Engineer: Which surface does the binder cover? The target is a T9SS type A sorting domain-containing protein from Caldithrix sp., or possibly one domain of it.

Target sequence: MQNSDGLEMVYVDKVDSDQSIFEAEKLQVNISGNLPSPAYTFERFAVKLKGKAIEIIPLAKFDATKMVVQVLVPFQEVCSVENLKPGTYNILVRGRGDTVVKAESIQVKK

Starting minibinder, 74 residues: GPLPPFLLFAIYYERRLKGMLKNAKKKLKEMKENPDELINPEEEIKAVEQAIRIIEEQLKKVQERLRKKREKKQ

Folding the sequences together gives this model.
């Protein structure tokens, strides 16, 4: 996703999370993938809750002062999601190249 | 930051980092042997060297976490 912040989507490889949590706990989602080149730095996740779907978009900042080479740089970061009501949720992580990587559904218990 | 306690995720990540490191080192060697094929050899080599350092740091961290988990199970 490109927006006014200048942040760009990155390649997503693998997503893993807890199978269940209690309502008061934070959901931890482990996400790995690749930055397009060493000129990128992982910045943050954009998280949107759409009913039963948790949409996560990893975002990186491009440093235009650096030389771009064709070498992928790995990242692994944890996304924390708070204040989930009880129920069954699906995790969708959007990546560069219009890709979506899904994790197994999770249960949020009272 | 620390990786979550998912052991299989860490094993997968270590293997991926090793493959990426091997490929990046091979690319670096080729660039140094044929610098005239590069537009900006010094800066391009430096950028690949930076990528290698990042991969090596991440590999060291995940390997240490895997070592510690195995020690705790013993």
């Amino acid at each position: 996703m490109q927006n006014s912040d200048g942040l760009e989507m990155v390649y997503v490889d693998k997503v893993d999370s807890d199978q269940s949590i209690f309502e008061a706990e934070k959901l931890q989602v482990n996400i790995s993938g690749n930055l397009p080149s060493p000129a990128y730095t992982f910045e943050r996740f954009a998280v949107k809750l759409k009913g039963k779907a948790i949409e996560i978009i990893p975002l990186a900042k491009f440093d235009a002062t650096k030389m771009v080479v064709q070498v992928l740089v790995p990242f692994q970061e944890v996304c924390s999601v708070e204040n989930l009501k009880p129920g069954t949720y699906n995790i969708l992580v959007r990546g560069r190249g219009d890709t979506v990587v899904k994790a197994e559904s999770i249960q949020v218990k009272k | 930051g620390p990786l979550p306690p998912f052991l299989l995720f860490a094993i997968y990540y270590e293997r991926r980092l090793k493959g990426m490191l091997k490929n990046a080192k091979k690319k670096l060697k080729e660039m140094k042997e044929n610098p005239d094929e590069l537009i900006n050899p010094e800066e391009e080599i430096k950028a690949v060297e930076q990528a290698i350092r990042i991969i090596e740091e991440q590999l060291k961290k995940v390997q240490e976490r895997l070592r510690k988990k195995r020690e705790k199970k013993q």

Analyst: It covers a set of strands and their neighboring loops. One side is polar, around the target's Asp13, Lys14, Asp16, Asn30 and Ser32. The other is greasier, running from Met67 to Pro74. The binder lays two helices across this surface. All structures and outcomes here are computed predictions, with no laboratory measurement behind them.

Engineer: Our template, the best design so far, begins as that minibinder. What does threonine in place of Phe9, on its first helix, do?

Analyst: The design ranks lower. Phe9 lies across the target's Lys14, Asp16, Asn30, Ser32 and Gln76, while the threonine version has no reliable predicted placement. A small side chain probably cannot cover that patch.

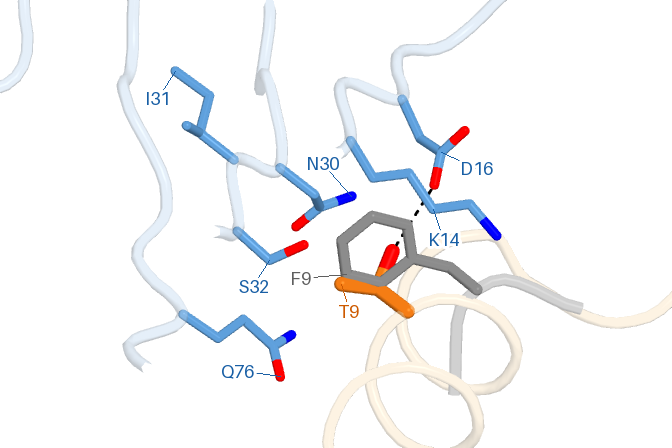
Threonine in place of Phe9 near the target's Lys14, Asp16 and Ser32, with the old side chain gray, the new one orange and target residues blue. Each close-up shows one of several predicted models, with close polar atoms joined by dashes; only those that persist from model to model count as bonds in the text.

Engineer: And glutamine in place of Arg16, on the same helix?

Analyst: That is disfavored by the calculation. Arg16 forms a salt bridge with the target's Asp13 and a hydrogen bond with Asn34. With glutamine the binding mode becomes uncertain, plausibly because a neutral amide cannot supply the salt bridge.

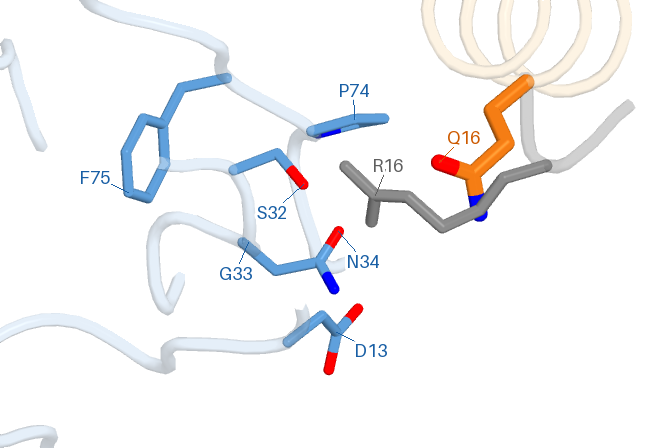
Glutamine in place of Arg16, with the target's Asp13 and Asn34.

Engineer: What about leucine in place of Phe9?

Analyst: It is predicted to be harmful, and no dependable complex emerges. Leucine is hydrophobic but lacks the flat ring, so greasiness alone seems insufficient.

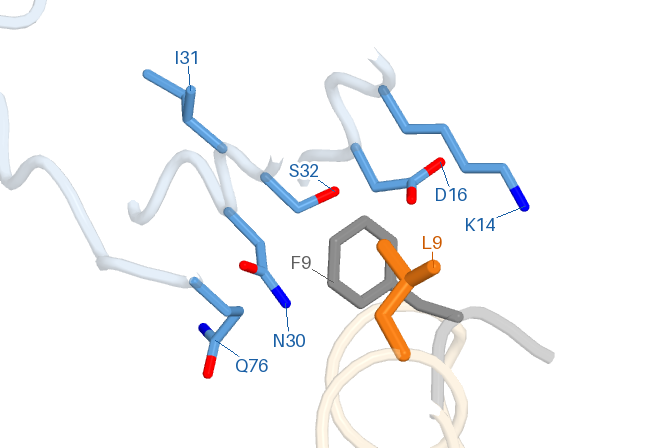
Leucine in place of Phe9, with the target's Lys14, Asp16 and Ser32.

Engineer: How does phenylalanine in place of Leu17, also on the first helix, fare?

Analyst: It ranks lower. Leu17 rests against the target's Pro74, and the variant cannot be placed with confidence. A rigid ring may be too bulky there.

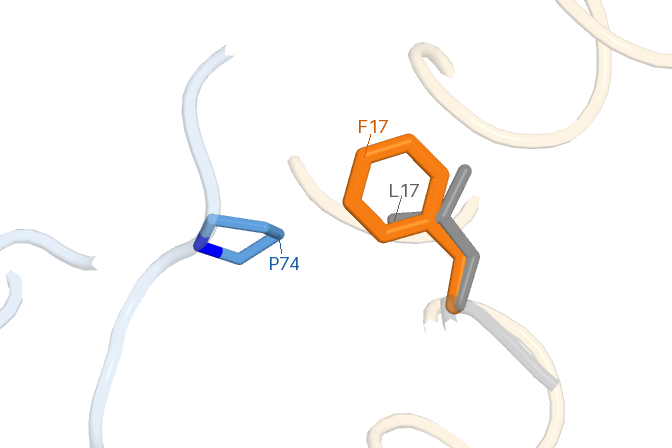
Phenylalanine in place of Leu17, laid onto the earlier design's pose, with the target's Pro74.

Engineer: On the second helix, what about glutamine in place of Glu44?

Analyst: The calculation disfavors it. Glu44 touches the target's Met67 and Val69, and with glutamine the pose is unresolved. The shapes are similar, which points to the charge, though those contacts don't explain why.

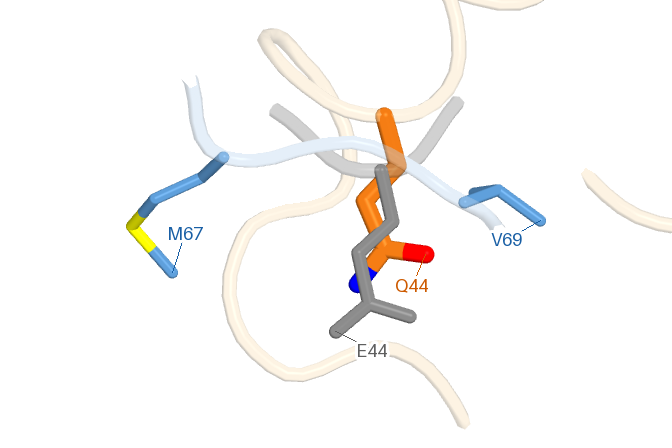
Glutamine in place of Glu44, with the target's Met67 and Val69.

Engineer: Suppose we put tryptophan in place of Phe9.

Analyst: The design ranks lower, again without a trustworthy placement. Tryptophan is aromatic but larger, so the patch that Phe9 covers seems selective for size and shape.

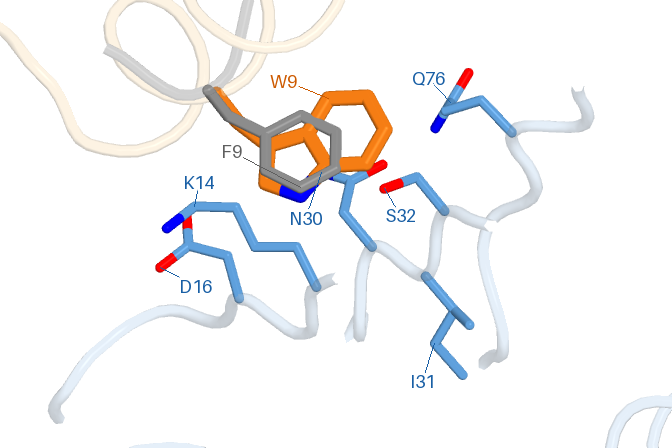
Tryptophan in place of Phe9, with the target's Lys14, Asp16 and Ser32.

Engineer: And histidine in place of Pro5, early in the first helix?

Analyst: This is favored by the calculation and becomes the template. Pro5 has no lasting contact with the target. Histidine lies against the target's Asp16 and Ser17, hydrogen bonding to Asp16 and to the Ser17 backbone, so a polar ring appears to suit this edge. Elsewhere, the binder's Phe9, Tyr13 and Ala51 gain contact with the target's Ile31, Pro74 and Val71, respectively.

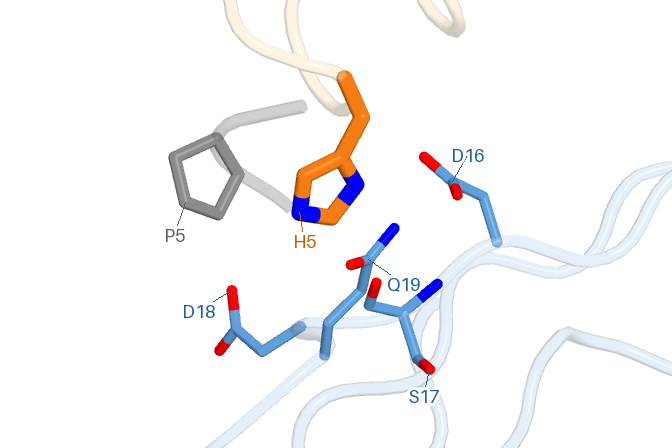
Histidine in place of Pro5, with the old binder laid onto the new pose, beside the target's Asp16 and Ser17.

Engineer: What does threonine in place of Ile55, on the second helix, do?

Analyst: It is predicted to be harmful. Both side chains touch the target's Pro74, but the smaller, more polar threonine probably covers it less well. The binder's Met20 gains the target's Asn34, while the binder's His5 and Phe6 stop resting against the target's Ser17, and Phe6 also leaves Asn30.

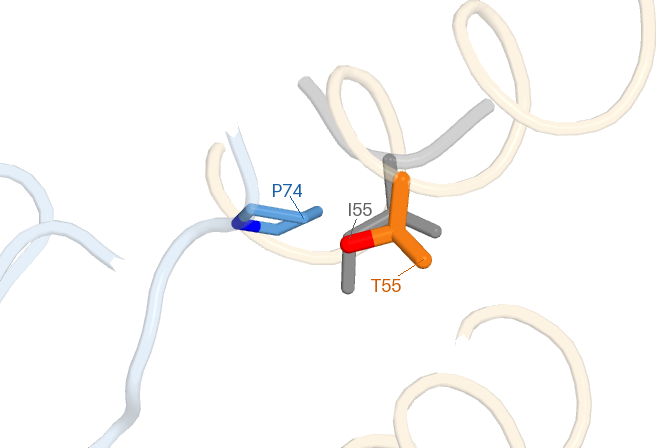
Threonine in place of Ile55, with the target's Pro74.

Engineer: And lysine in place of Glu43, on that helix too?

Analyst: It ranks higher, so the template now carries His5 and Lys43. Either side chain leans on the target's Met67, and the binder's Phe9 loses the target's Ile31, so the contacts don't explain the gain. A positive charge may suit this acidic target, but that is conjecture.

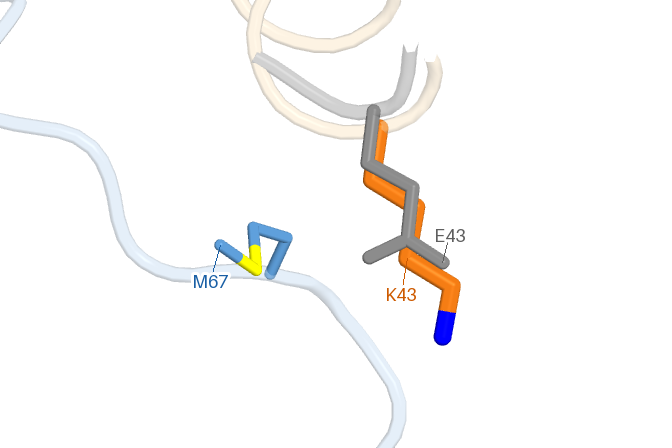
Lysine in place of Glu43, with the target's Met67.

Engineer: How about methionine in place of Phe9?

Analyst: That is strongly disfavored, leaving no credible bound arrangement. A flexible chain presumably cannot match the ring's broad contact with the target's strands.

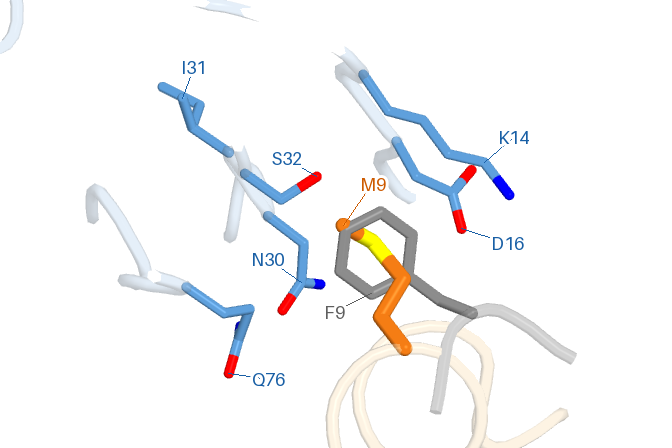
Methionine in place of Phe9, with the target's Lys14, Asp16 and Ser32.

Engineer: And proline in place of Phe9?

Analyst: It ranks far lower, and its position on the target is uncertain. Proline removes the aromatic ring and may also distort the helix.

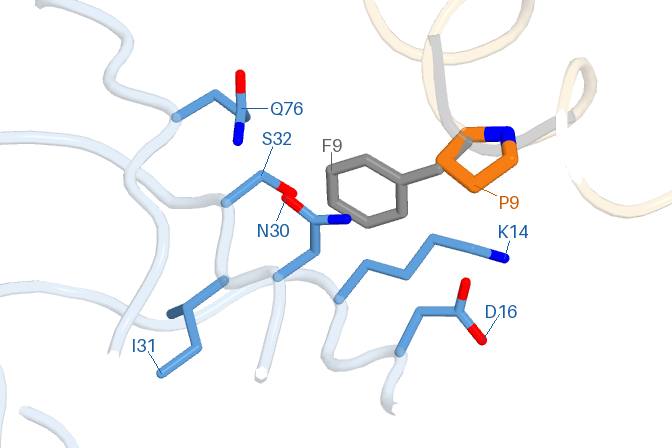
Proline in place of Phe9, laid onto the earlier design's pose, with the target's Lys14, Asp16 and Ser32.

Engineer: What happens with lysine in place of Arg16?

Analyst: The design ranks far higher, and Lys16 joins the template. Lysine keeps the salt bridge to the target's Asp13 and the hydrogen bond to Asn34, and adds hydrogen bonds to Ser32 and the Gly33 backbone. The binder's Phe9 also regains the target's Ile31. Taken with glutamine, this suggests that the site wants a positive charge and that lysine's compact tip fits better than arginine's broad one.

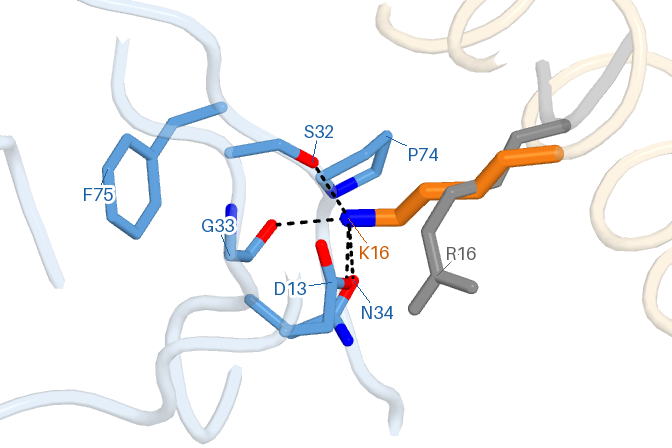
Lysine in place of Arg16, with the target's Asp13, Ser32, Gly33 and Asn34.

Engineer: In the loop between the helices, what about serine in place of Asn40?

Analyst: It is predicted to be harmless but no improvement, so Asn40 stays. Asparagine rests on the target's Met67 and serine only grazes it, suggesting that this contact matters little.

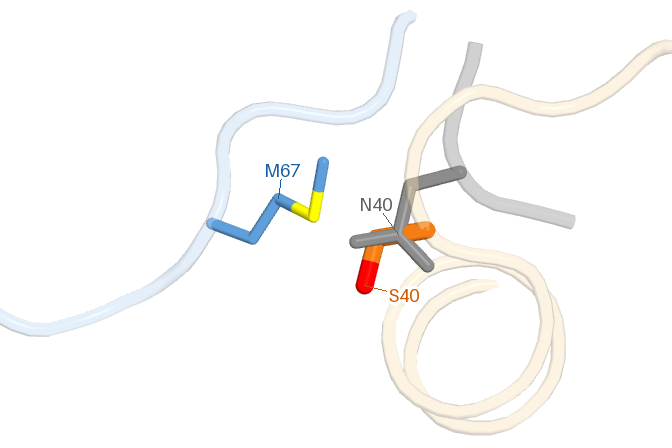
Serine in place of Asn40, with the target's Met67.

Engineer: And leucine in place of Pro2, at the start of the first helix?

Analyst: It ranks about level with the template, which is kept. Neither residue makes sustained contact with the target.

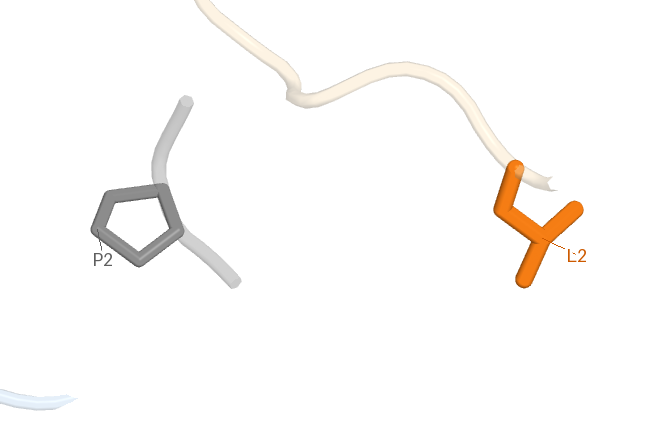
Leucine in place of Pro2, with the old binder laid onto the new pose and no target residue close enough to draw.

Engineer: What does valine in place of Glu44 do?

Analyst: It is predicted to be very harmful. In this template Glu44 touches the target's Val69, and with valine no convincing pose is found. Like glutamine, valine removes the charge, and it is also a poor helix former.

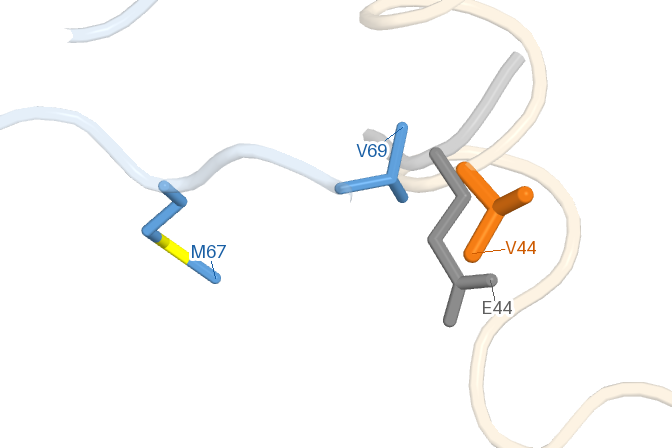
Valine in place of Glu44, with the target's Met67 and Val69.

Engineer: And valine in place of Leu7, on the first helix?

Analyst: The ranking is essentially unchanged, and Leu7 stays. Neither side chain engages the target consistently, which probably explains the tolerance.

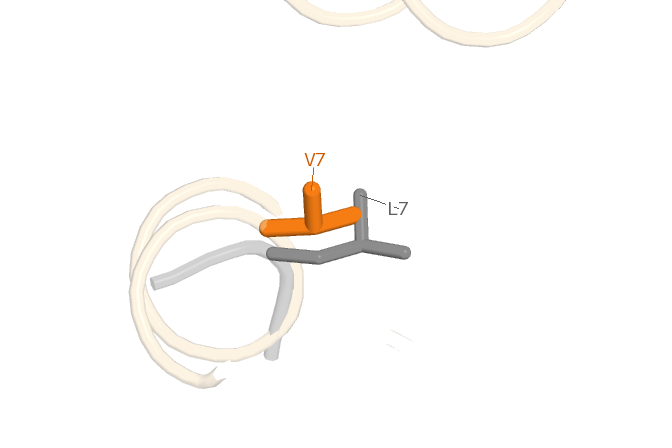
Valine in place of Leu7, with no target residue close enough to draw.

Engineer: How does glutamate in place of Arg65, late in the second helix, fare?

Analyst: It is predicted to be harmless, without displacing the template. Arg65 hydrogen bonds to the target's Gln76, whereas glutamate holds no contact. The binder's Val48 and Gln50 also lose the target's Val71 and Pro38, respectively, apparently at little cost.

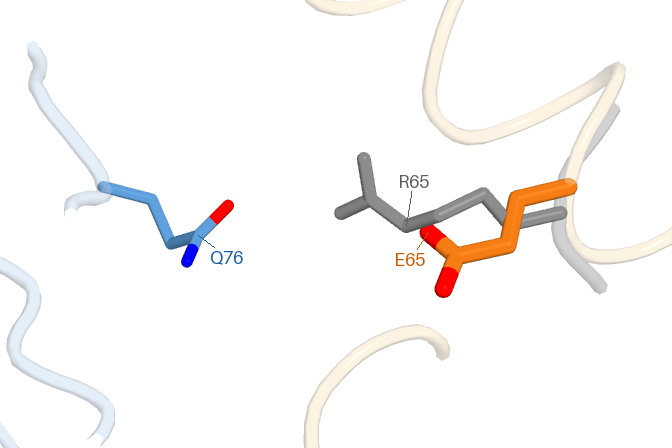
Glutamate in place of Arg65, with the target's Gln76.

Engineer: What about leucine in place of Glu44?

Analyst: The calculation strongly disfavors it. Leucine still touches the target's Val69, but the binder loses hydrogen bonds from Lys16 to the target's Ser32 and from Lys27 to the target's Gln70 backbone. The binder's Val48 also leaves the target's Val71. Leucine suits helices, so the likelier common cause at this position is the missing negative charge, which may help hold the binder's shape.

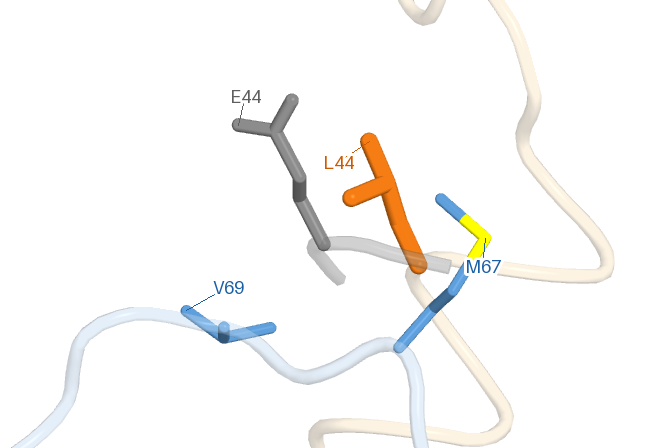
Leucine in place of Glu44, with the target's Met67 and Val69.

Engineer: And glycine in place of Phe9?

Analyst: It ranks far lower, with no reliable placement. No side chain remains to cover the target's Lys14, Asp16, Asn30, Ile31, Ser32 and Gln76, and glycine may loosen the helix too.

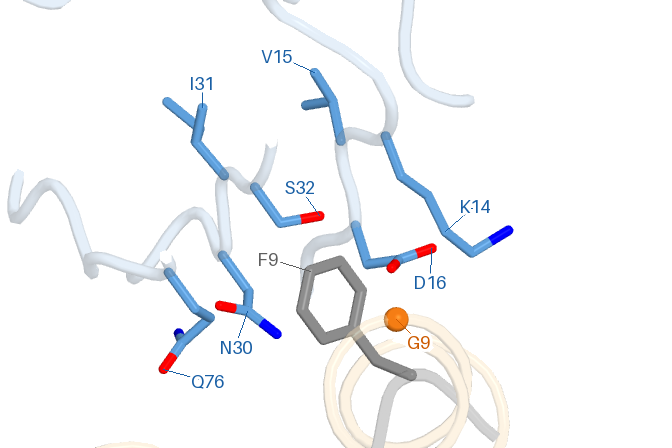
Glycine in place of Phe9, with the target's Lys14, Asp16, Ile31 and Ser32.

Engineer: Which design is best overall?

Analyst: The one with histidine in place of Pro5, lysine in place of Arg16 and lysine in place of Glu43. It ranks far higher than the start, and its interface is predicted with confidence.

Final sequence: GPLPHFLLFAIYYERKLKGMLKNAKKKLKEMKENPDELINPEKEIKAVEQAIRIIEEQLKKVQERLRKKREKKQ

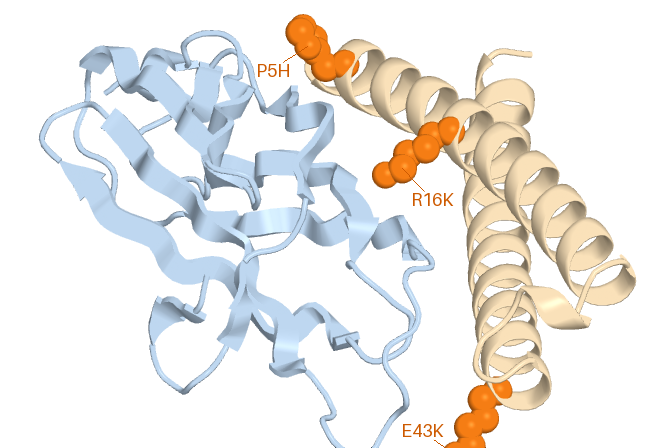
The whole final complex, with the target pale blue, the binder pale orange and the side chains that differ from the start as orange spheres.

Engineer: So what does this target want from a binder?

Analyst: On the polar side, the predictions favor phenylalanine at binder position 9, spread across the strands. They favor lysine at 16, pairing with the target's Asp13 and hydrogen bonding to nearby groups, and histidine at 5, beside the target's Asp16. The binder's Tyr12 and Tyr13 add hydrogen bonds, though no substitution tests them.

On the greasier side, they favor medium-sized aliphatic side chains, the binder's Leu17 and Ile55, against the target's Pro74. Glutamate at binder position 44 and lysine at 43 are also preferred, for reasons the contacts leave open. Binder positions 2, 7, 40 and 65 each tolerate the one substitution tried.

The changes the predictions advise against are replacing the binder's Phe9, removing the charge at 16 or 44, putting a bulky ring at 17, and putting a small polar side chain at 55.